Client: The target is an RNase H type-1 domain-containing protein from Trifolium: MNHRRVKWSRPTEGFVCLNVDGSLLGSTNTAGYGGLLRNIDGEFIWGFYGDAAIQSILFAEIMAIWYGLKLGWKRGFRKVLRCSDSLLSINLIKDGVTIHHCLANEIHCIRKLLENDWEVILTHTFREGNACADVLAKLGVVSDSSFVDVSPPPKELVKPL

The starting minibinder has 75 residues: SAREFLRRLLQQAKDALGRHQQRYGRVDRAYANGEDPERNGQRLRETMFIINLILEIIAAIQQMQRDLAEALAAQ

Predicted structure:
Amino acid sequence: MNHRRVKWSRPTEGFVCLNVDGSLLGSTNTAGYGGLLRNIDGEFIWGFYGDAAIQSILFAEIMAIWYGLKLGWKRGFRKVLRCSDSLLSINLIKDGVTIHHCLANEIHCIRKLLENDWEVILTHTFREGNACADVLAKLGVVSDSSFVDVSPPPKELVKPL
Amino acid sequence: SAREFLRRLLQQAKDALGRHQQRYGRVDRAYANGEDPERNGQRLRETMFIINLILEIIAAIQQMQRDLAEALAAQ
Repeated sequence: MNHRRVKWSRPTEGFVCLNVDGSLLGSTNTAGYGGLLRNIDGEFIWGFYGDAAIQSILFAEIMAIWYGLKLGWKRGFRKVLRCSDSLLSINLIKDGVTIHHCLANEIHCIRKLLENDWEVILTHTFREGNACADVLAKLGVVSDSSFVDVSPPPKELVKPL
Repeated sequence: SAREFLRRLLQQAKDALGRHQQRYGRVDRAYANGEDPERNGQRLRETMFIINLILEIIAAIQQMQRDLAEALAAQ
């Protein structure tokens, strides 16, 4: 990994930035995840949140990365900068894990997805601007759904009655 | 746009608040009627904790909306 001083920056031309976060409320034994995509100007594209099946912040972050990359690929994004507060999640994805690791299946799925024909940059950043991902993760904690998509409504559906 | 996203997020948080407020009301009536008082007392405390968390989430979203409005006004 590069320098310890890490700074969040806007994506380069053609890149979108995937911000993720996980949240755990120990008093309720619940975990949630959230993620969002932004363009080069920092403008919001879409976001998502959901409850985490395992009550772990690491698991929640891995779920957010998985859904963010999977949906990014499906929606045609081919240059993705993943921004995360978690150096551990970056290292687990880059290095892989043994089949006995509790997150082995999820990490394998992410690593397989990274083999697609796209540019994905995994970086560790400290983020003042990750407040939205934090709110999404907290919504995931109180959600009864494993995944909720937060996209702008299609313009063709905005009609007076 | 960031403005529309925050409006949708706020609405989802308000919808979650409404659902848990309705749950609180149902459990409160059961508790008042003496139904399973230990379990329902615990459910009241848990539901109130979640309601307060959602109120904090709503406040955070509203602060983001104010920050966005200030940033746009400064341009």

Where does it sit?

Consultant: Binder helix 2 lies along the target's helical stretch from Ala131 to Val142. Helix 1 meets that stretch too, and reaches target Phe44, Tyr49 and Val150 through Pro153. Every structure described here, like every gain, loss or neutral effect, is a computational estimate rather than a measurement.

Client: What does p.Gln12Asn + p.Ile54Thr do to the binder?

Consultant: Gln12, on helix 1, rests against target Tyr49 and hydrogen-bonds to it, while Ile54, on helix 2, contacts target Val142. The design is predicted to bind far more tightly and becomes the template, the basis for subsequent edits. The shorter Asn12 keeps only the hydrogen bond, and Thr54 just grazes Val142. Elsewhere, binder Arg19 gains a salt bridge to target Asp144, binder His20 and Ile57 engage Val142, and binder Met64 loses target Ala131. The helices may settle differently, but neither edit can be credited alone.

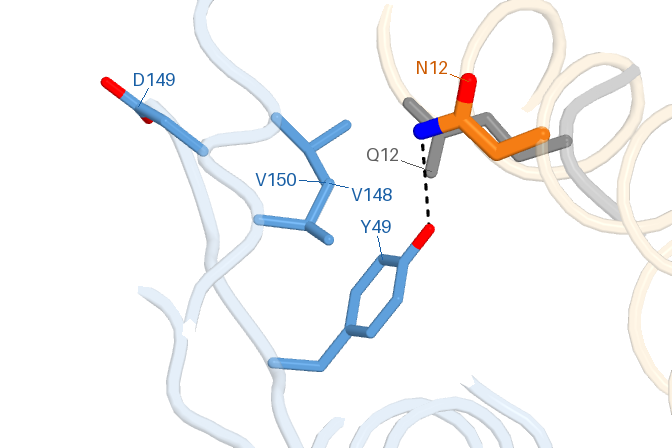
The p.Gln12Asn edit, with the old side chain gray, the new one orange, and target residues including Tyr49 and Val150 blue. Throughout, dashed lines are the polar contacts of just the one model drawn; some don't hold up in repeat predictions, and the text doesn't count them.

Client: And p.Arg8Trp?

Consultant: Arg8, on helix 1, lies against target Val150 and hydrogen-bonds to the Ser151 backbone. Predicted binding is reduced, so arginine stays. Tryptophan contacts target Ser151 and Pro152, and binder Asn12 settles against target Tyr49, but this apparently cannot replace the lost backbone bond.

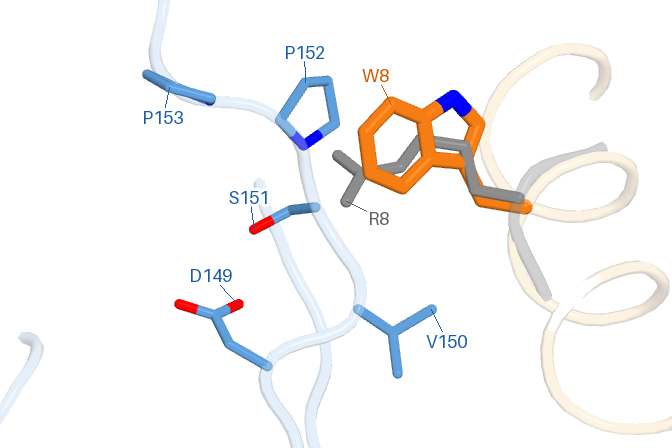
The p.Arg8Trp edit beside target Val150, Ser151 and Pro152.

Client: What about p.Gln21Glu?

Consultant: Gln21, on helix 1, has no consistent partner on the target. Predicted binding is essentially unchanged, and the template stands. Glutamate finds no partner either, which probably explains why its charge matters little.

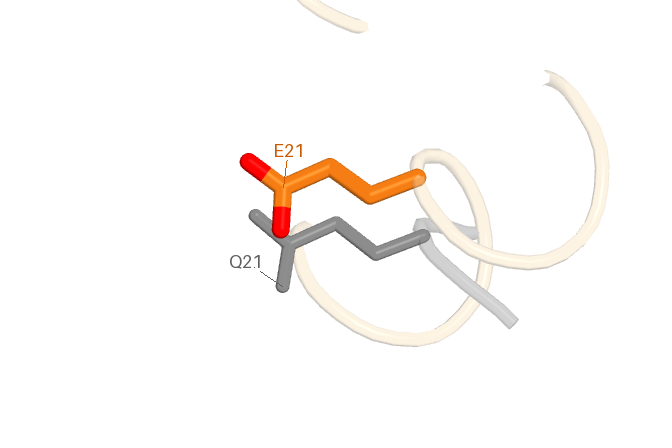
The p.Gln21Glu edit, with no target residue near enough to draw.

Client: How does p.Ser1Asp fare?

Consultant: Ser1, in the binder's terminal loop, brushes target Phe44. The design is level with the template by the score and is not kept. Aspartate loses that touch, which seems to contribute little.

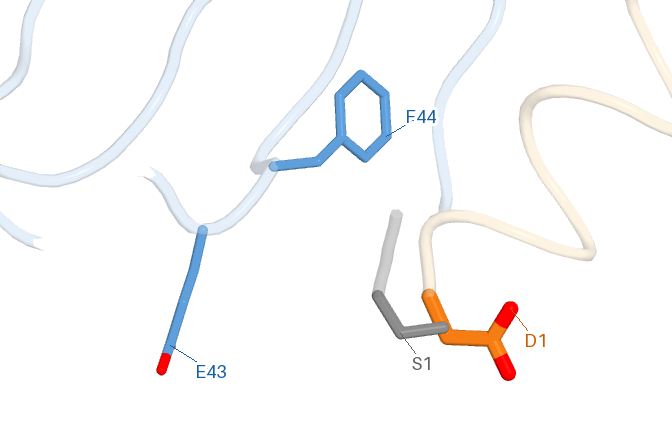
The p.Ser1Asp edit near target Glu43 and Phe44.

Client: What happens with p.Ile50Gln?

Consultant: Ile50, on helix 2, sits against target Val142. This design is predicted to bind more weakly and is set aside. Glutamine hardly reaches the valine, and its polar amide is probably a poorer match for that nonpolar surface.

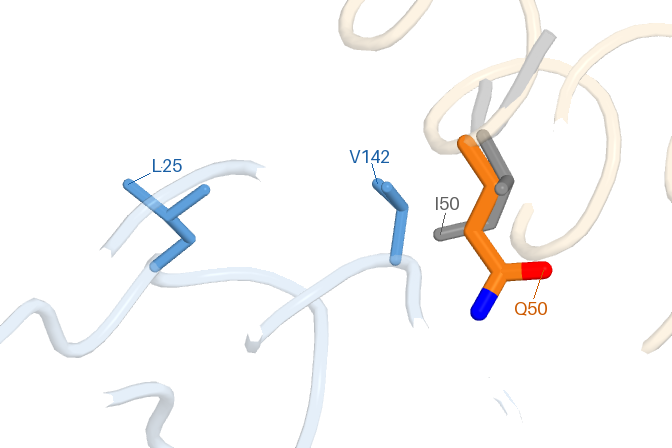
The p.Ile50Gln edit with target Leu25 and Val142.

Client: And p.His20Tyr?

Consultant: His20, on helix 1, hydrogen-bonds to the backbone of target Val142. The edit is predicted to impair binding greatly, so histidine stays. Tyrosine keeps that bond and adds packing against Val142, but binder Arg23 loses its salt bridge to target Asp144. The larger ring may disturb the neighboring charge pair.

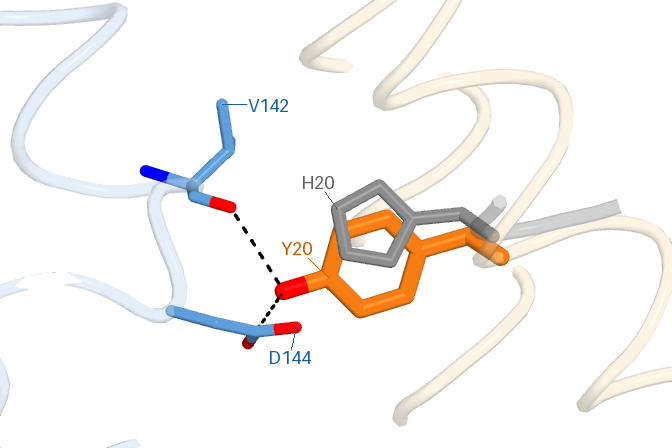
The p.His20Tyr edit beside target Val142 and Asp144.

Client: What does p.Ile50Val do?

Consultant: It shortens the isoleucine resting on target Val142. Predicted binding is about the same, and the template is retained. Valine still reaches Val142, so a smaller branched hydrocarbon seems sufficient.

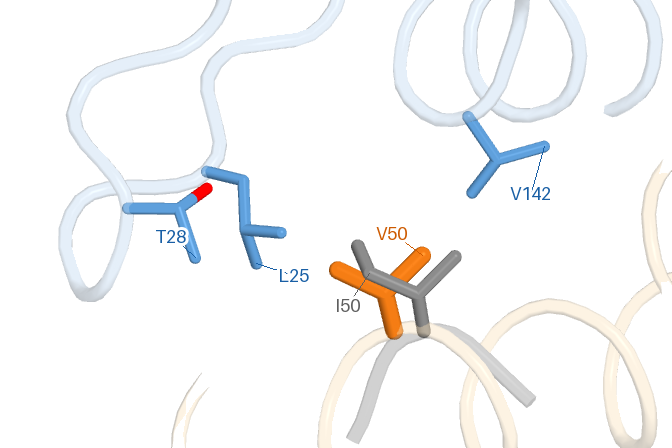
The p.Ile50Val edit with target Leu25, Thr28 and Val142.

Client: And p.Ile50Lys?

Consultant: The same isoleucine against target Val142 gives way to a long, charged side chain. Predicted binding is improved, and this becomes the template. Lysine maintains the contact, probably through its hydrocarbon stem, and binder Leu53 gains target Val141. Holding Val142 may be what separates isoleucine, valine and lysine from glutamine, while the added Leu53 contact may give lysine its edge.

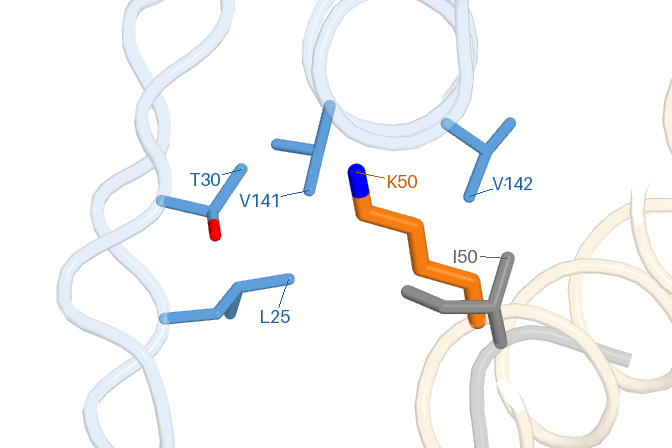
The p.Ile50Lys edit with target Leu25, Thr30, Val141 and Val142.

Client: How about p.Glu4Ala?

Consultant: Glu4, on helix 1, leans on target Pro153. The edit is neutral by the score and is not carried forward. Alanine only skims target Glu156, while binder Ala2, Phe5 and His20 gain packing against target Phe44, Gly47 and Val142, respectively. These gains may offset the loss.

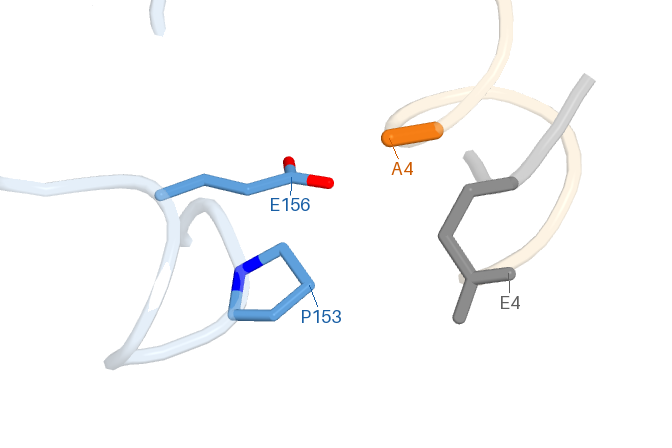
The p.Glu4Ala edit near target Pro153 and Glu156.

Client: What comes of p.Glu46Ser?

Consultant: Glu46, on helix 2, makes glancing contact with target Thr28. Predicted binding hardly moves, and glutamate stays. Serine touches Thr28 just as lightly, suggesting that neither length nor charge matters much here.

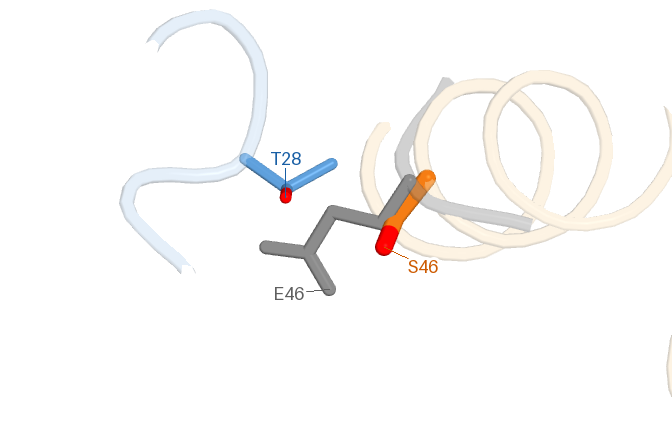
The p.Glu46Ser edit beside target Thr28.

Client: And p.Ser1His?

Consultant: Ser1 again has only its faint contact with target Phe44. The design is predicted to bind about as tightly as the template, which stands. Histidine brushes target Phe44 and Pro152, probably too lightly to count.

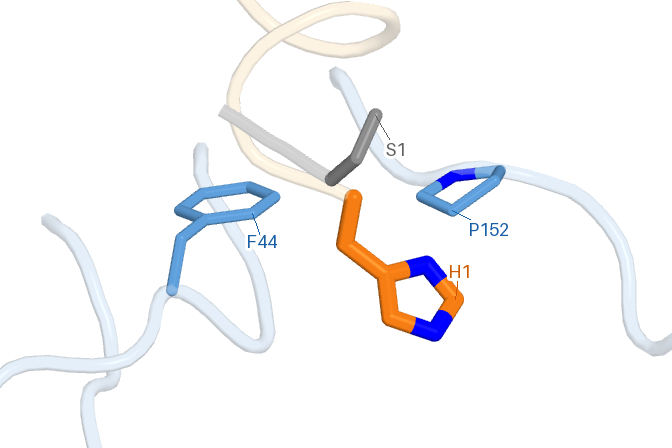
The p.Ser1His edit near target Phe44 and Pro152.

Client: What about p.Phe5Val + p.Glu46Gln?

Consultant: Phe5, on helix 1, nestles among target Phe44, Cys132, Leu136 and Val150, while Glu46 grazes target Thr28. The design is far inferior by the score and is dropped. Val5 retains only Phe44, Gln46 has no lasting contact, and binder Lys50 loses target Val142. Removing the ring from its hydrophobic pocket is a plausible cause, although the paired edits leave that unproven.

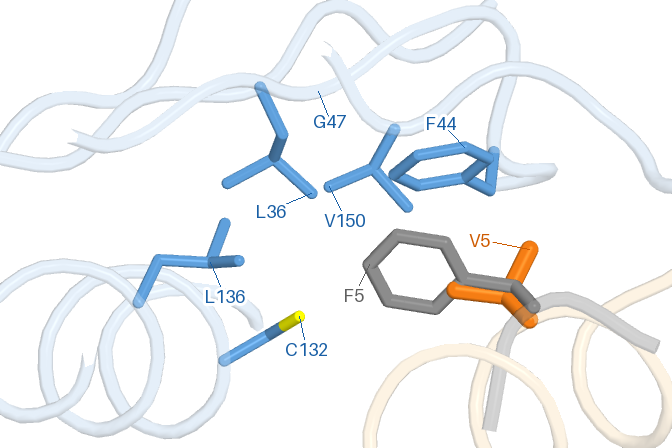
The p.Phe5Val edit among target residues including Phe44, Cys132, Leu136 and Val150.

Client: How does p.Leu9Phe + p.Leu53Asp fare?

Consultant: Leu9, on helix 1, contacts target Leu136, Leu139 and Val150. Leu53, on helix 2, contacts target Leu25, Val141 and Val142. Predicted binding is sharply reduced, so both leucines stay. The binder cannot be placed reliably, leaving its new contacts unknown. Phenylalanine might crowd its site, and aspartate might put a charge against nonpolar surface, but their effects cannot be separated.

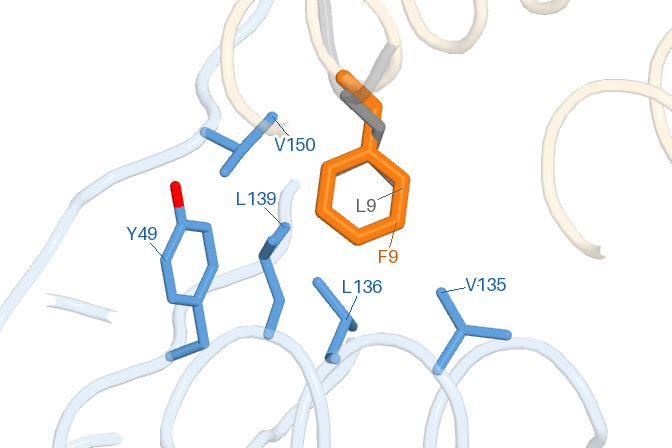
The p.Leu9Phe edit laid onto the template's pose, with target Tyr49, Val135, Leu136, Leu139 and Val150.

Client: And p.Glu46His?

Consultant: Glu46 still only skims target Thr28. Predicted binding is effectively unchanged, and the edit is not kept. The histidine ring makes fuller contact with Thr28, apparently to little benefit.

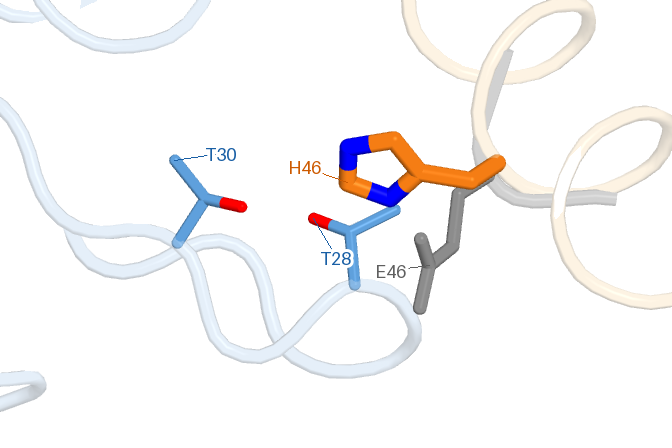
The p.Glu46His edit beside target Thr28 and Thr30.

Client: What does p.Phe49Ala do?

Consultant: Phe49, on helix 2, rests against target Leu25. The design is predicted to bind more tightly and becomes the template. Alanine only brushes target Leu25, Ser27 and Thr28, while binder Leu53 gains target Lys138. Removing bulk may let the helix seat better, though the contacts do not establish this.

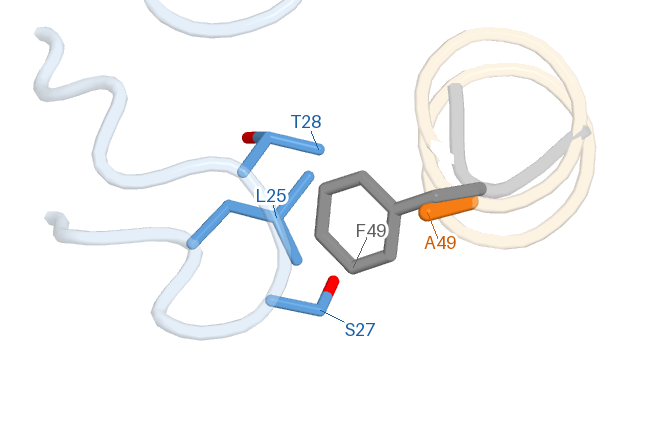
The p.Phe49Ala edit with target Leu25, Ser27 and Thr28.

Client: And p.Glu46Met?

Consultant: In this template, Glu46 sits against target Thr28. The two designs are comparable by the score, so glutamate stays. Methionine makes the same contact, consistent with the tolerance suggested by serine and histidine.

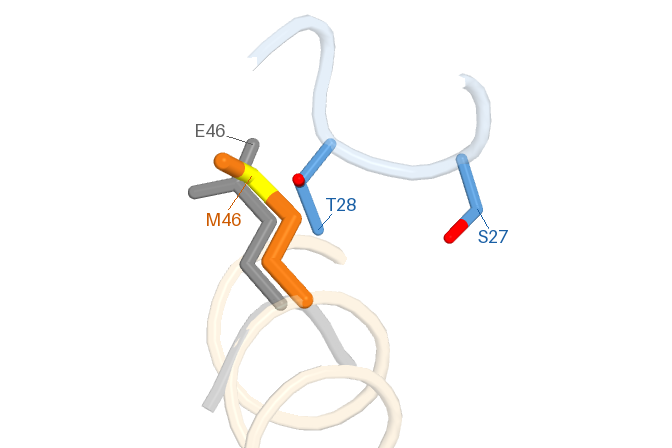
The p.Glu46Met edit beside target Ser27 and Thr28.

Client: Which design ranks highest overall?

Consultant: The one carrying p.Gln12Asn + p.Phe49Ala + p.Ile50Lys + p.Ile54Thr. It is far superior to the start by the score, and its interface is predicted with confidence. Its sequence is: SAREFLRRLLQNAKDALGRHQQRYGRVDRAYANGEDPERNGQRLRETMAKINLTLEIIAAIQQMQRDLAEALAAQ

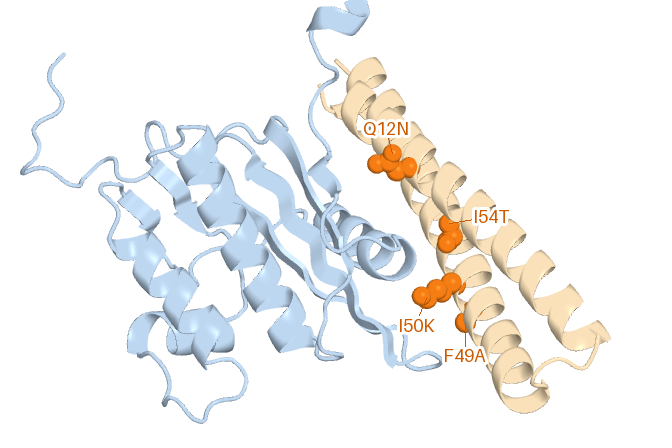
The whole final complex, with the target pale blue, the binder pale orange, and side chains that differ from the start as orange spheres.

Client: What does this target want from a binder?

Consultant: The predictions favor a hydrophobic center. On helix 1, aromatic Phe5 and aliphatic Leu9 cover the patch around target Leu136 and Val150. On helix 2, Leu53, Ile57, Ile61 and Met64 follow the target helix from Val142 back to Ala131. Support for these positions comes from modelled contacts and, for 5, 9 and 53, from paired edits.

Around that center, they favor specific polar partners: binder Arg8 for the target's Ser151 backbone, Asn12 for its Tyr49, His20 for its Val142 backbone, and Arg19 and Arg23 for its Asp144. Asn12 is favored together with Thr54. Binder position 49 does better with alanine than phenylalanine, and position 50 with a side chain that holds target Val142, lysine being the best tried. Binder positions 1, 4, 21 and 46 tolerate the single edits examined.

The predictions argue against tryptophan at 8, tyrosine at 20, glutamine at 50, and both paired edits that alter the hydrophobic center. Extra packing appears to be a poor trade when it costs a backbone hydrogen bond or a salt bridge.